The target is 2-amino-4-hydroxy-6-hydroxymethyldihydropteridine pyrophosphokinase from Betaproteobacteria.

Target sequence: MPAHLNTAWIGLGANLPSEAGHPADTLRAALQQLGTLPGITLQAASGLYDSAPVDSSGPWYCNQVVRAGTSLDAPALLAALQGIEQAFGRQRPYRNAPRTLDLDVLLFNDEVRTDTQLTLPHPRLHERLFVLMPLAEIDAALPVPGLGTVAALLERLQATAHGQDCRRMAG

Starting nanobody, numbered sequentially along the chain: QVQLQESGGGLVQAGGSLRLSCKASGITISDFLMTWYRQAPGKERELVALINGDITAGTVDSVKGRFTISRDNVQNTVYLEMNNLKPEDTAVYYCNARDFITLKNYWGQGTQVTVSS

In silico complex, binder last:
């Protein structure tokens, strides 16, 4: 029987309606698709978070982080995630419209990658409350290569994160 | 009508190499998640490799460094380069195309790979 040898942390975000409904419904649909892929097992999921858009005035995001076990290597996981994004992104009415769904590989085992197409740890992980808050909910003690624990990163960001607004959604 | 046709399988000695091809018709492979799976006798079908977009590709760990997936958009064909083959790689290899919009999966008929010790 295949065994999952790898652990990945995946960030999910949505801020536009989709055919699945509201942004929270979009995240639920994305998780279902991810869970149907062979070689991927969802292990933990944070609650949902509302976050104000960074660098724009658009609608607020619904964000979530999940931990998955996988037999895929990091590039194969990225390929699968991009395919899921394409399914939700193709519901956009014009080219360059804001995306309905964003899926990011935040961490993959303790890997450090500097490729422009897959940088690990995710280069903005330590700068975003909407990443660190849900990640800390499920794995606060997790060491992030070169950066410290998730808990320590969150504490530092909260002390300096003027203009970021992120809160756990009820329910 | 979507068709995926695998070819390139056969009998090879351990340590050898094979290149599998999956020629597609009725779809444009660049719009799909293209995947190789394999199924050994008495076992469940398992993922081997995935490719999406021009350069995003990867494998499962068990074949990392030995297998490489690629595509040729002009020939509408996906390839699996298999090197340093082991008896454990013996299986029927299937090509799959997943439509991210309709969520449909399309499967080829498979090609047999047999690796002798």
């Amino acid at each position: 029987m295949p065994a999952h040898l790898n652990t990945a942390w995946i960030g999910l975000g949505a801020n536009l309606p989709s055919e699945a409904g509201h942004p929270a419904d979009t995240l639920r649909a994305a998780l279902q698709q991810l869970g149907t892929l062979p070689g991927i097992t969802l292990q933990a999921a944070s609650g949902l978070y509302d976050s104000a858009p960074v660098d724009s005035s658009g609608p607020w995001y619904c964000n979530q982080v999940v931990r998955a076990g996988t037999s895929l290597d990091a590039p194969a996981l990225l390929a699968a995630l991009q395919g899921i994004e394409q399914a939700f992104g193709r519901q956009r009415p014009y080219r360059n419209a804001p995306r309905t769904l964003d899926l990011d590989v935040l961490l993959f085992n303790d890997e450090v990658r500097t490729d422009t197409q897959l940088t690990l740890p995710h280069p903005r992980l330590h700068e975003r409350l909407f990443v660190l808050m849900p990640l800390a909910e499920i794995d606060a003690a997790l060491p992030v290569p070169g950066l410290g624990t998730v808990a320590a990163l969150l504490e530092r960001l909260q002390a300096t994160a003027h203009g970021q607004d992120c809160r756990r959604m009820a329910g | 009508q979507v068709q995926l046709q695998e070819s390139g399988g056969g009998l090879v000695q351990a340590g050898g190499s094979l290149r599998l091809s999956c020629k597609a018709s009725g779809i444009t492979i660049s719009d799909f998640l293209m995947t190789w799976y394999r199924q050994a006798p008495g076992k469940e079908r398992e993922l081997v490799a995935l490719i999406n977009g021009d350069i995003t590709a990867g494998t499962v760990d068990s074949v990392k460094g030995r297998f490489t997936i690629s595509r040729d958009n002009v020939q509408n064909t996906v390839y699996l380069e298999m090197n340093n083959l082991k008896p454990e790689d013996t299986a029927v290899y299937y090509c799959n195309a997943r439509d991210f919009i309709t969520l449909k999966n399309y499967w080829g008929q498979g090609t047999q790979v047999t690796v002798s010790s």

All structures and binding changes described here are computer predictions, not laboratory measurements.

## Step 1: Position 98

Problem: The nanobody's Arg98, in CDR3, rests against the target's Leu37. What happens on changing arginine 98 to leucine?

Solution: Binding is predicted to weaken sharply, so the starting design remains the current lead. No reliable pose emerges, but arginine's reach or polar tip may matter.

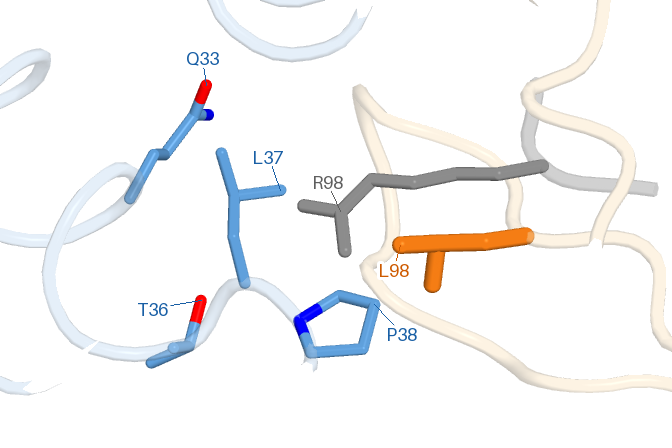
Arginine 98 (old side chain, gray) to leucine (new, orange), with target residues Gln33, Thr36, Leu37 and Pro38 in blue. In every panel, a dashed line is a polar contact in that particular model; the text follows the consensus of the predictions, so the two can differ.

## Step 2: Positions 98 and 100

Problem: Near Arg98, the binder's Phe100 covers Gly83, Ile84 and Ala87 on a target helix. How does arginine 98 to proline fare alongside phenylalanine 100 to tyrosine?

Solution: The pair is expected to hurt and is dropped. The pose is uncertain. Proline could strain the loop, though neither substitution is isolated.

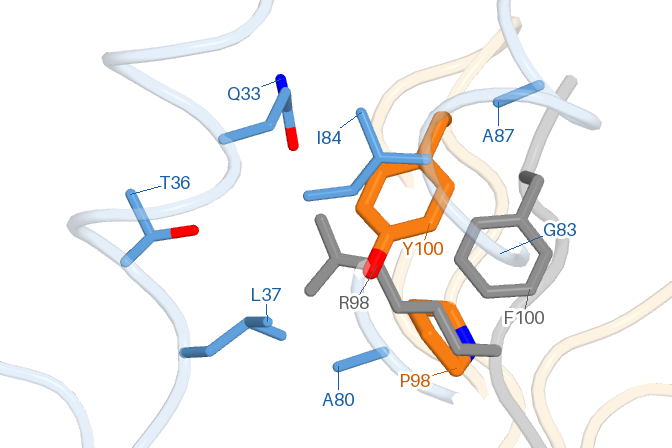
Arginine 98 to proline and phenylalanine 100 to tyrosine, with target residues including Leu37, Gly83 and Ile84.

## Step 3: Position 98

Problem: Arg98 still meets the target's Leu37. What about arginine 98 to histidine?

Solution: This variant is inferior by the score, and arginine stays. With no dependable pose, one guess is that histidine is polar but too short.

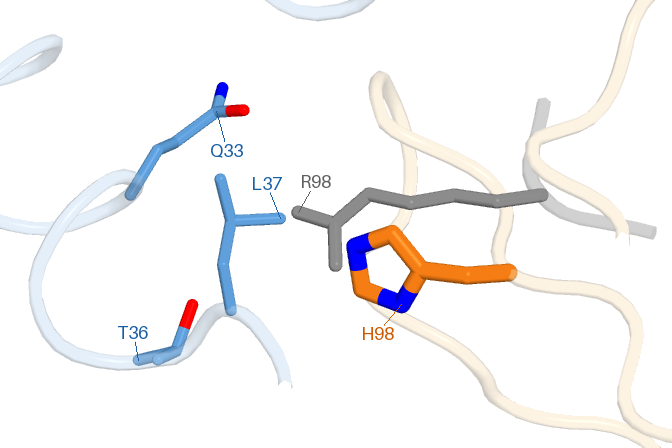
Arginine 98 to histidine, with the target's Gln33, Thr36 and Leu37.

## Step 4: Position 57

Problem: Ala57, in the binder's CDR2, only grazes the target's Pro75 and Ala76. What does alanine 57 to isoleucine do?

Solution: It is predicted to weaken binding and is set aside. No firm pose explains why, although a branched side chain might disturb the loop.

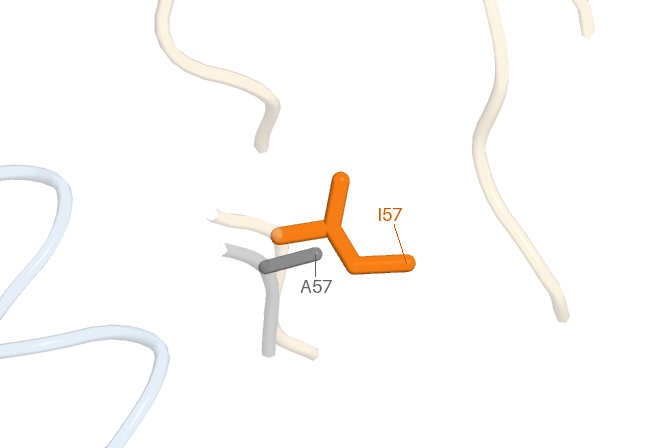
Alanine 57 to isoleucine, with no target residue close enough to be drawn.

## Step 5: Positions 50 and 98

Problem: The binder's Leu50, in CDR2, nestles against the target's Leu72 and Ala76, while Arg98 touches Leu37. What follows from leucine 50 to tyrosine plus arginine 98 to lysine?

Solution: The variant is predicted to bind more weakly, leaving the current lead unchanged. Its placement is unclear. Tyrosine may crowd the patch, or lysine may imitate arginine poorly.

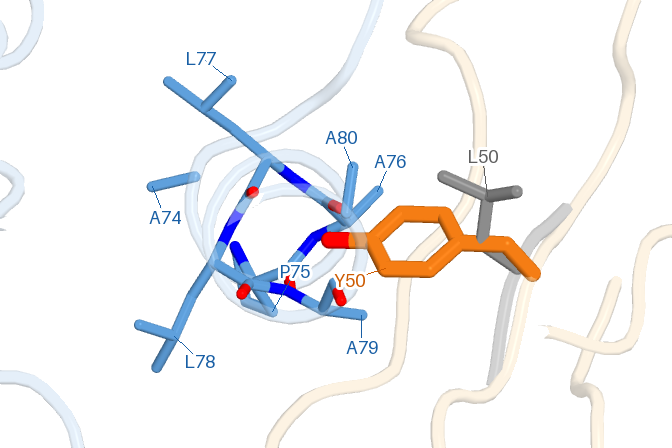
Leucine 50 to tyrosine, overlaid on the earlier design's pose, with target residues Ala74 through Ala80.

## Step 6: Position 52

Problem: Asn52, in CDR2, touches the target's Ala79 and hydrogen bonds to its backbone. How does asparagine 52 to phenylalanine compare?

Solution: It is predicted to strengthen binding and becomes the current lead. The ring lies across the target's Ala79, Gln82, Gly83 and Gln86. Alanine and glycine leave room on a helix for a flat side chain, and this broader packing probably outweighs losing both the hydrogen bond and a contact between binder Tyr37 and target Pro38.

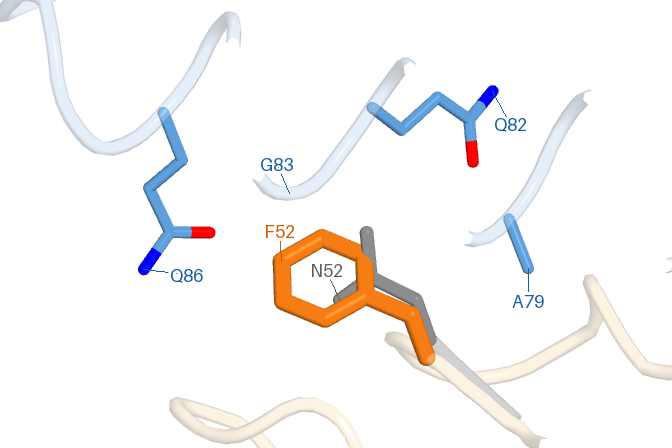
Asparagine 52 to phenylalanine, with the target's Ala79, Gln82, Gly83 and Gln86.

## Step 7: Positions 52 and 59

Problem: Phe52 covers that helix, and the binder's Thr59 forms a backbone-to-backbone hydrogen bond with the target's Asp73. What comes of phenylalanine 52 to leucine with threonine 59 to phenylalanine?

Solution: Together they are expected to hurt badly, and both are discarded. No convincing pose appears. Leucine may cover less of the helix, or the new ring may disrupt the backbone pairing.

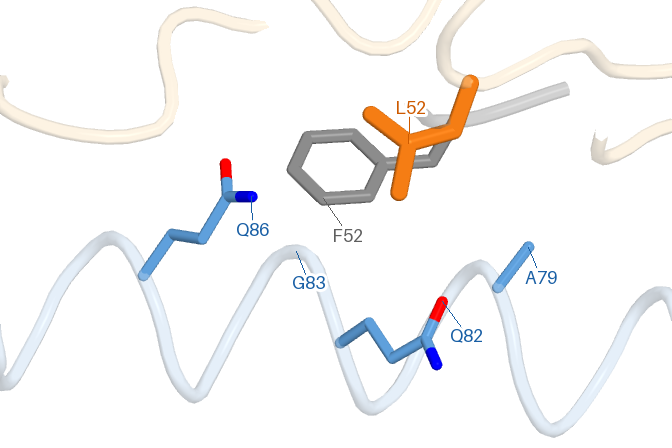
Phenylalanine 52 to leucine, with the target's Ala79, Gln82, Gly83 and Gln86.

## Step 8: Positions 50 and 55

Problem: In CDR2, Leu50 contacts the target's Leu72 and Ala76, and Ile55 leans on the target's Gln117. How do leucine 50 to lysine and isoleucine 55 to leucine perform?

Solution: The result is far inferior by the score and is not kept. The pose is unresolved. A charge on a nonpolar patch seems the likelier problem, but neither change is tested alone.

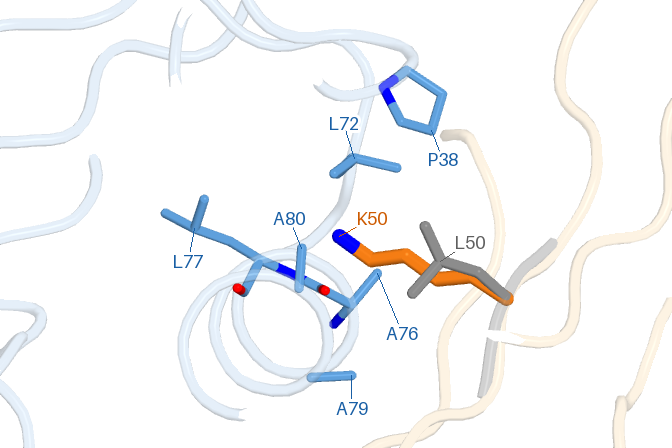
Leucine 50 to lysine, overlaid on the earlier design's pose, with target residues including Leu72 and Ala76.

## Step 9: Positions 33 and 101

Problem: The binder's Leu33, in CDR1, brushes the target's Ala80, and Ile101, in CDR3, sits against the target's Ala87. What about leucine 33 to tryptophan with isoleucine 101 to valine?

Solution: Binding is predicted to weaken, so the current lead stands. Without a trustworthy pose, excess bulk at 33 and lost packing at 101 are both possible.

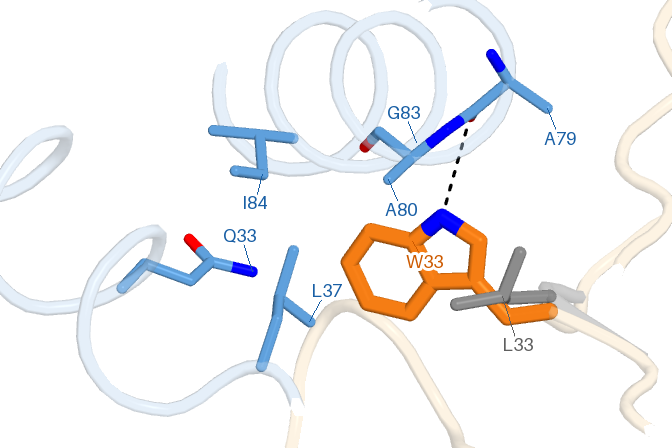
Leucine 33 to tryptophan, with target residues including Leu37, Ala80 and Ile84.

## Step 10: Positions 52 and 59

Problem: Phe52 still lies on the target helix, and Thr59 pairs with the target's Asp73. What if phenylalanine 52 to leucine accompanies threonine 59 to aspartate?

Solution: This variant is predicted to bind much more weakly and is dropped, again with no settled pose. Aspartate could repel Asp73. Leu52 is shared with step 7, but both steps also remove Thr59, so the cause stays open.

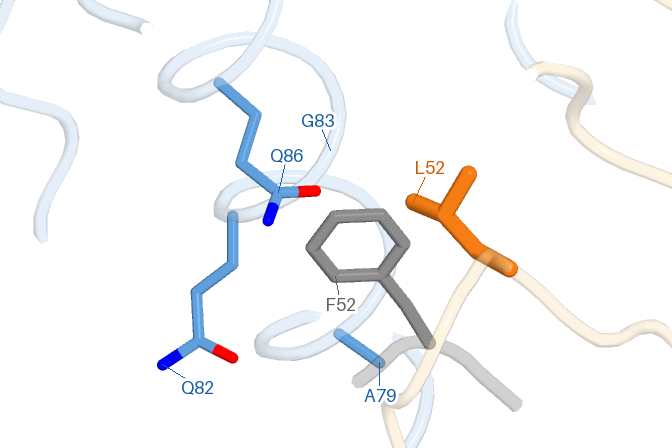
Phenylalanine 52 to leucine, beside the target's Ala79, Gln82, Gly83 and Gln86.

## Step 11: Positions 30 and 55

Problem: Ser30, in CDR1, has no lasting target contact, while Ile55 touches the target's Gln117. What is the effect of serine 30 to aspartate and isoleucine 55 to histidine?

Solution: The pair is expected to help, and both enter the current lead. Asp30 has no stable contact either, and His55 only skims Gln117, so the contacts do not explain the gain.

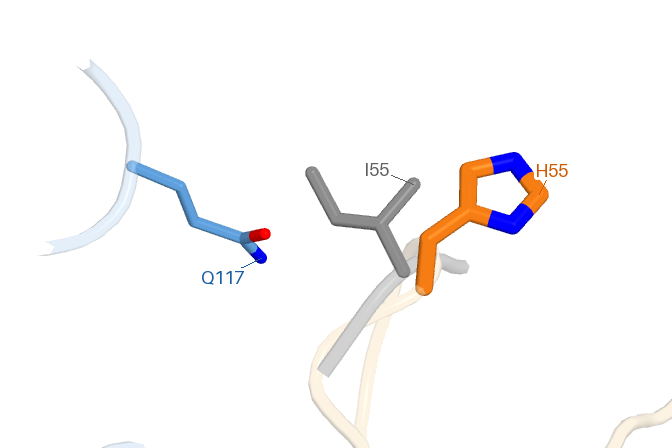
Isoleucine 55 to histidine, with the target's Gln117.

## Step 12: Position 98

Problem: In the current lead, Arg98 hydrogen bonds to the target's Thr36. How does arginine 98 to leucine fare in this setting?

Solution: It is predicted to weaken binding greatly, and arginine is retained. No reliable pose results, but leucine's side chain cannot hydrogen bond, which plausibly contributes.

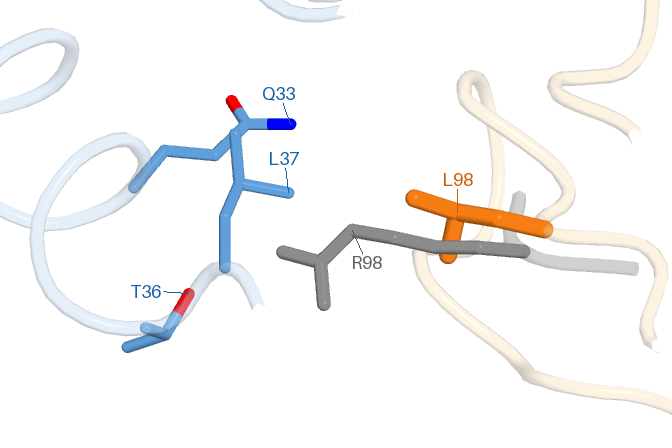
Arginine 98 to leucine, with the target's Gln33, Thr36 and Leu37.

## Step 13: Positions 52 and 98

Problem: Phe52 spans the target's Ala79, Gln82, Gly83 and Gln86, and Arg98 bonds to the target's Thr36. What do phenylalanine 52 to tyrosine and arginine 98 to glutamine bring?

Solution: They are expected to hurt considerably and are not carried forward. Tyr52 keeps the same partners, whereas Gln98 loses Thr36 and merely grazes the target's Pro38. The binder's Lys64 also approaches the like-charged target Arg113. Glutamine's shorter reach is a plausible cause, though it is not isolated.

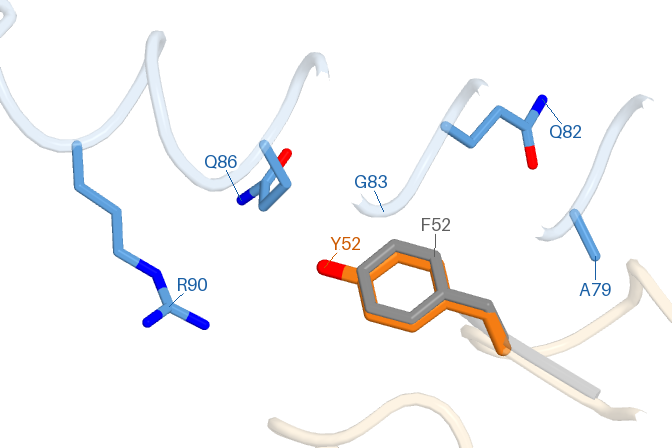
Phenylalanine 52 to tyrosine, with the target's Ala79, Gln82, Gly83, Gln86 and Arg90.

## Step 14: Positions 98 and 100

Problem: Arg98 bonds to the target's Thr36, while Phe100 covers the target's Gly83 and Ile84 and makes a backbone hydrogen bond to Gln33. How does arginine 98 to tyrosine combine with phenylalanine 100 to leucine?

Solution: The combination is superior by the score and becomes the current lead. Tyr98 preserves the Thr36 bond, and Leu100 keeps its predecessor's contacts. The binder's Leu33 now packs against target Ala80, although Lys64 again nears Arg113. A long, hydrogen-bonding ring beside a smaller hydrophobic residue may fit more snugly, but the credit cannot be divided.

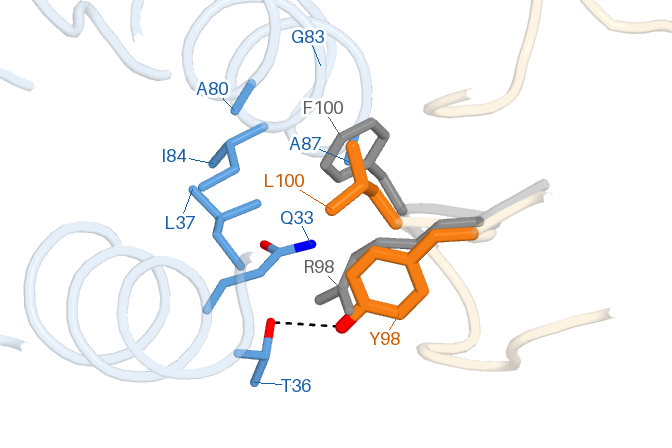
Arginine 98 to tyrosine and phenylalanine 100 to leucine, with target residues including Gln33, Thr36, Gly83 and Ile84.

## Step 15: Positions 28 and 31

Problem: In CDR1, Thr28 has no persistent target contact, and Asp31 just brushes the target's Gln86. What about threonine 28 to asparagine and aspartate 31 to asparagine?

Solution: Predicted binding is essentially unchanged, so the current lead is kept. Asn28 still has no steady partner, and Asn31 only skims the target's Arg90. Both probably lie too far out to matter much.

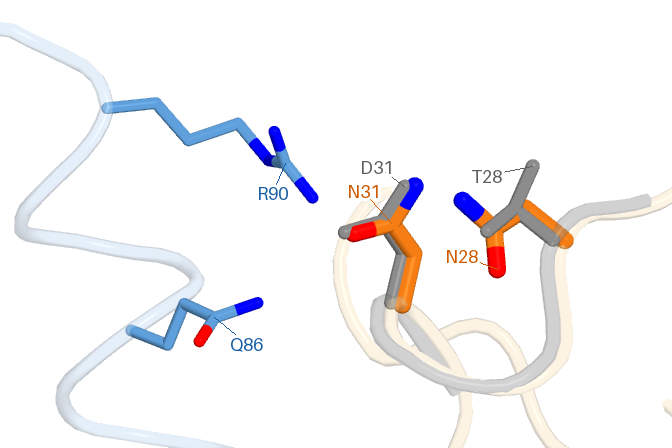
Threonine 28 to asparagine and aspartate 31 to asparagine, with the target's Gln86 and Arg90.

## What the target wants

The best design comes from step 14 and carries Asp30, Phe52, His55, Tyr98 and Leu100. It is predicted to bind much more tightly than the start, with moderate confidence in its interface.

Final sequence: QVQLQESGGGLVQAGGSLRLSCKASGITIDDFLMTWYRQAPGKERELVALIFGDHTAGTVDSVKGRFTISRDNVQNTVYLEMNNLKPEDTAVYYCNAYDLITLKNYWGQGTQVTVSS

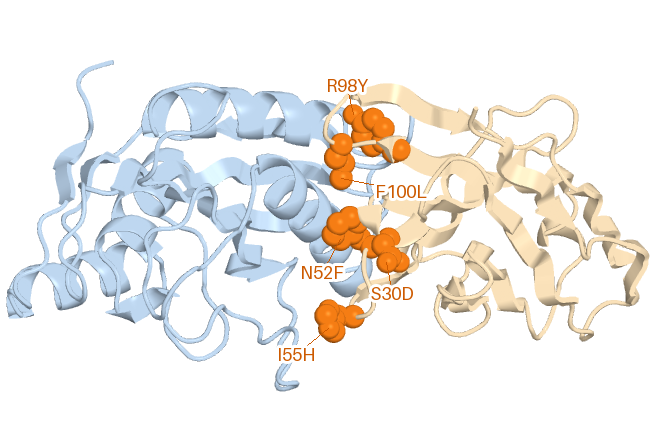
The final complex, with the target pale blue, the binder pale orange and side chains that differ from the start as orange spheres.

The predictions favor hydrophobic coverage of the target helix from Ala76 to Ala87. On the binder, that means a flat aromatic ring at 52 over Ala79 and Gly83, and leucine at 50 against Leu72 and Ala76. Medium-sized nonpolar residues at 33, 100 and 101 meet Ala80, Ile84 and Ala87. At 98, the predictions favor a long side chain able to hydrogen bond to the target's Thr36, such as arginine or tyrosine.

The modelled interface also retains hydrogen bonds from binder Thr56 to target Gln82, Thr59 to Asp73, Asp61 to Asn6, and the Leu100 backbone to Gln33. The binder's Leu47, Val60 and Leu103 add packing.

The predictions argue most clearly against leucine or histidine at 98 and isoleucine at 57. With less certainty, because the substitutions came in pairs, they also disfavor proline, lysine or glutamine at 98, charge or extra bulk at 50, tryptophan at 33, and giving up Phe52 and Thr59 together.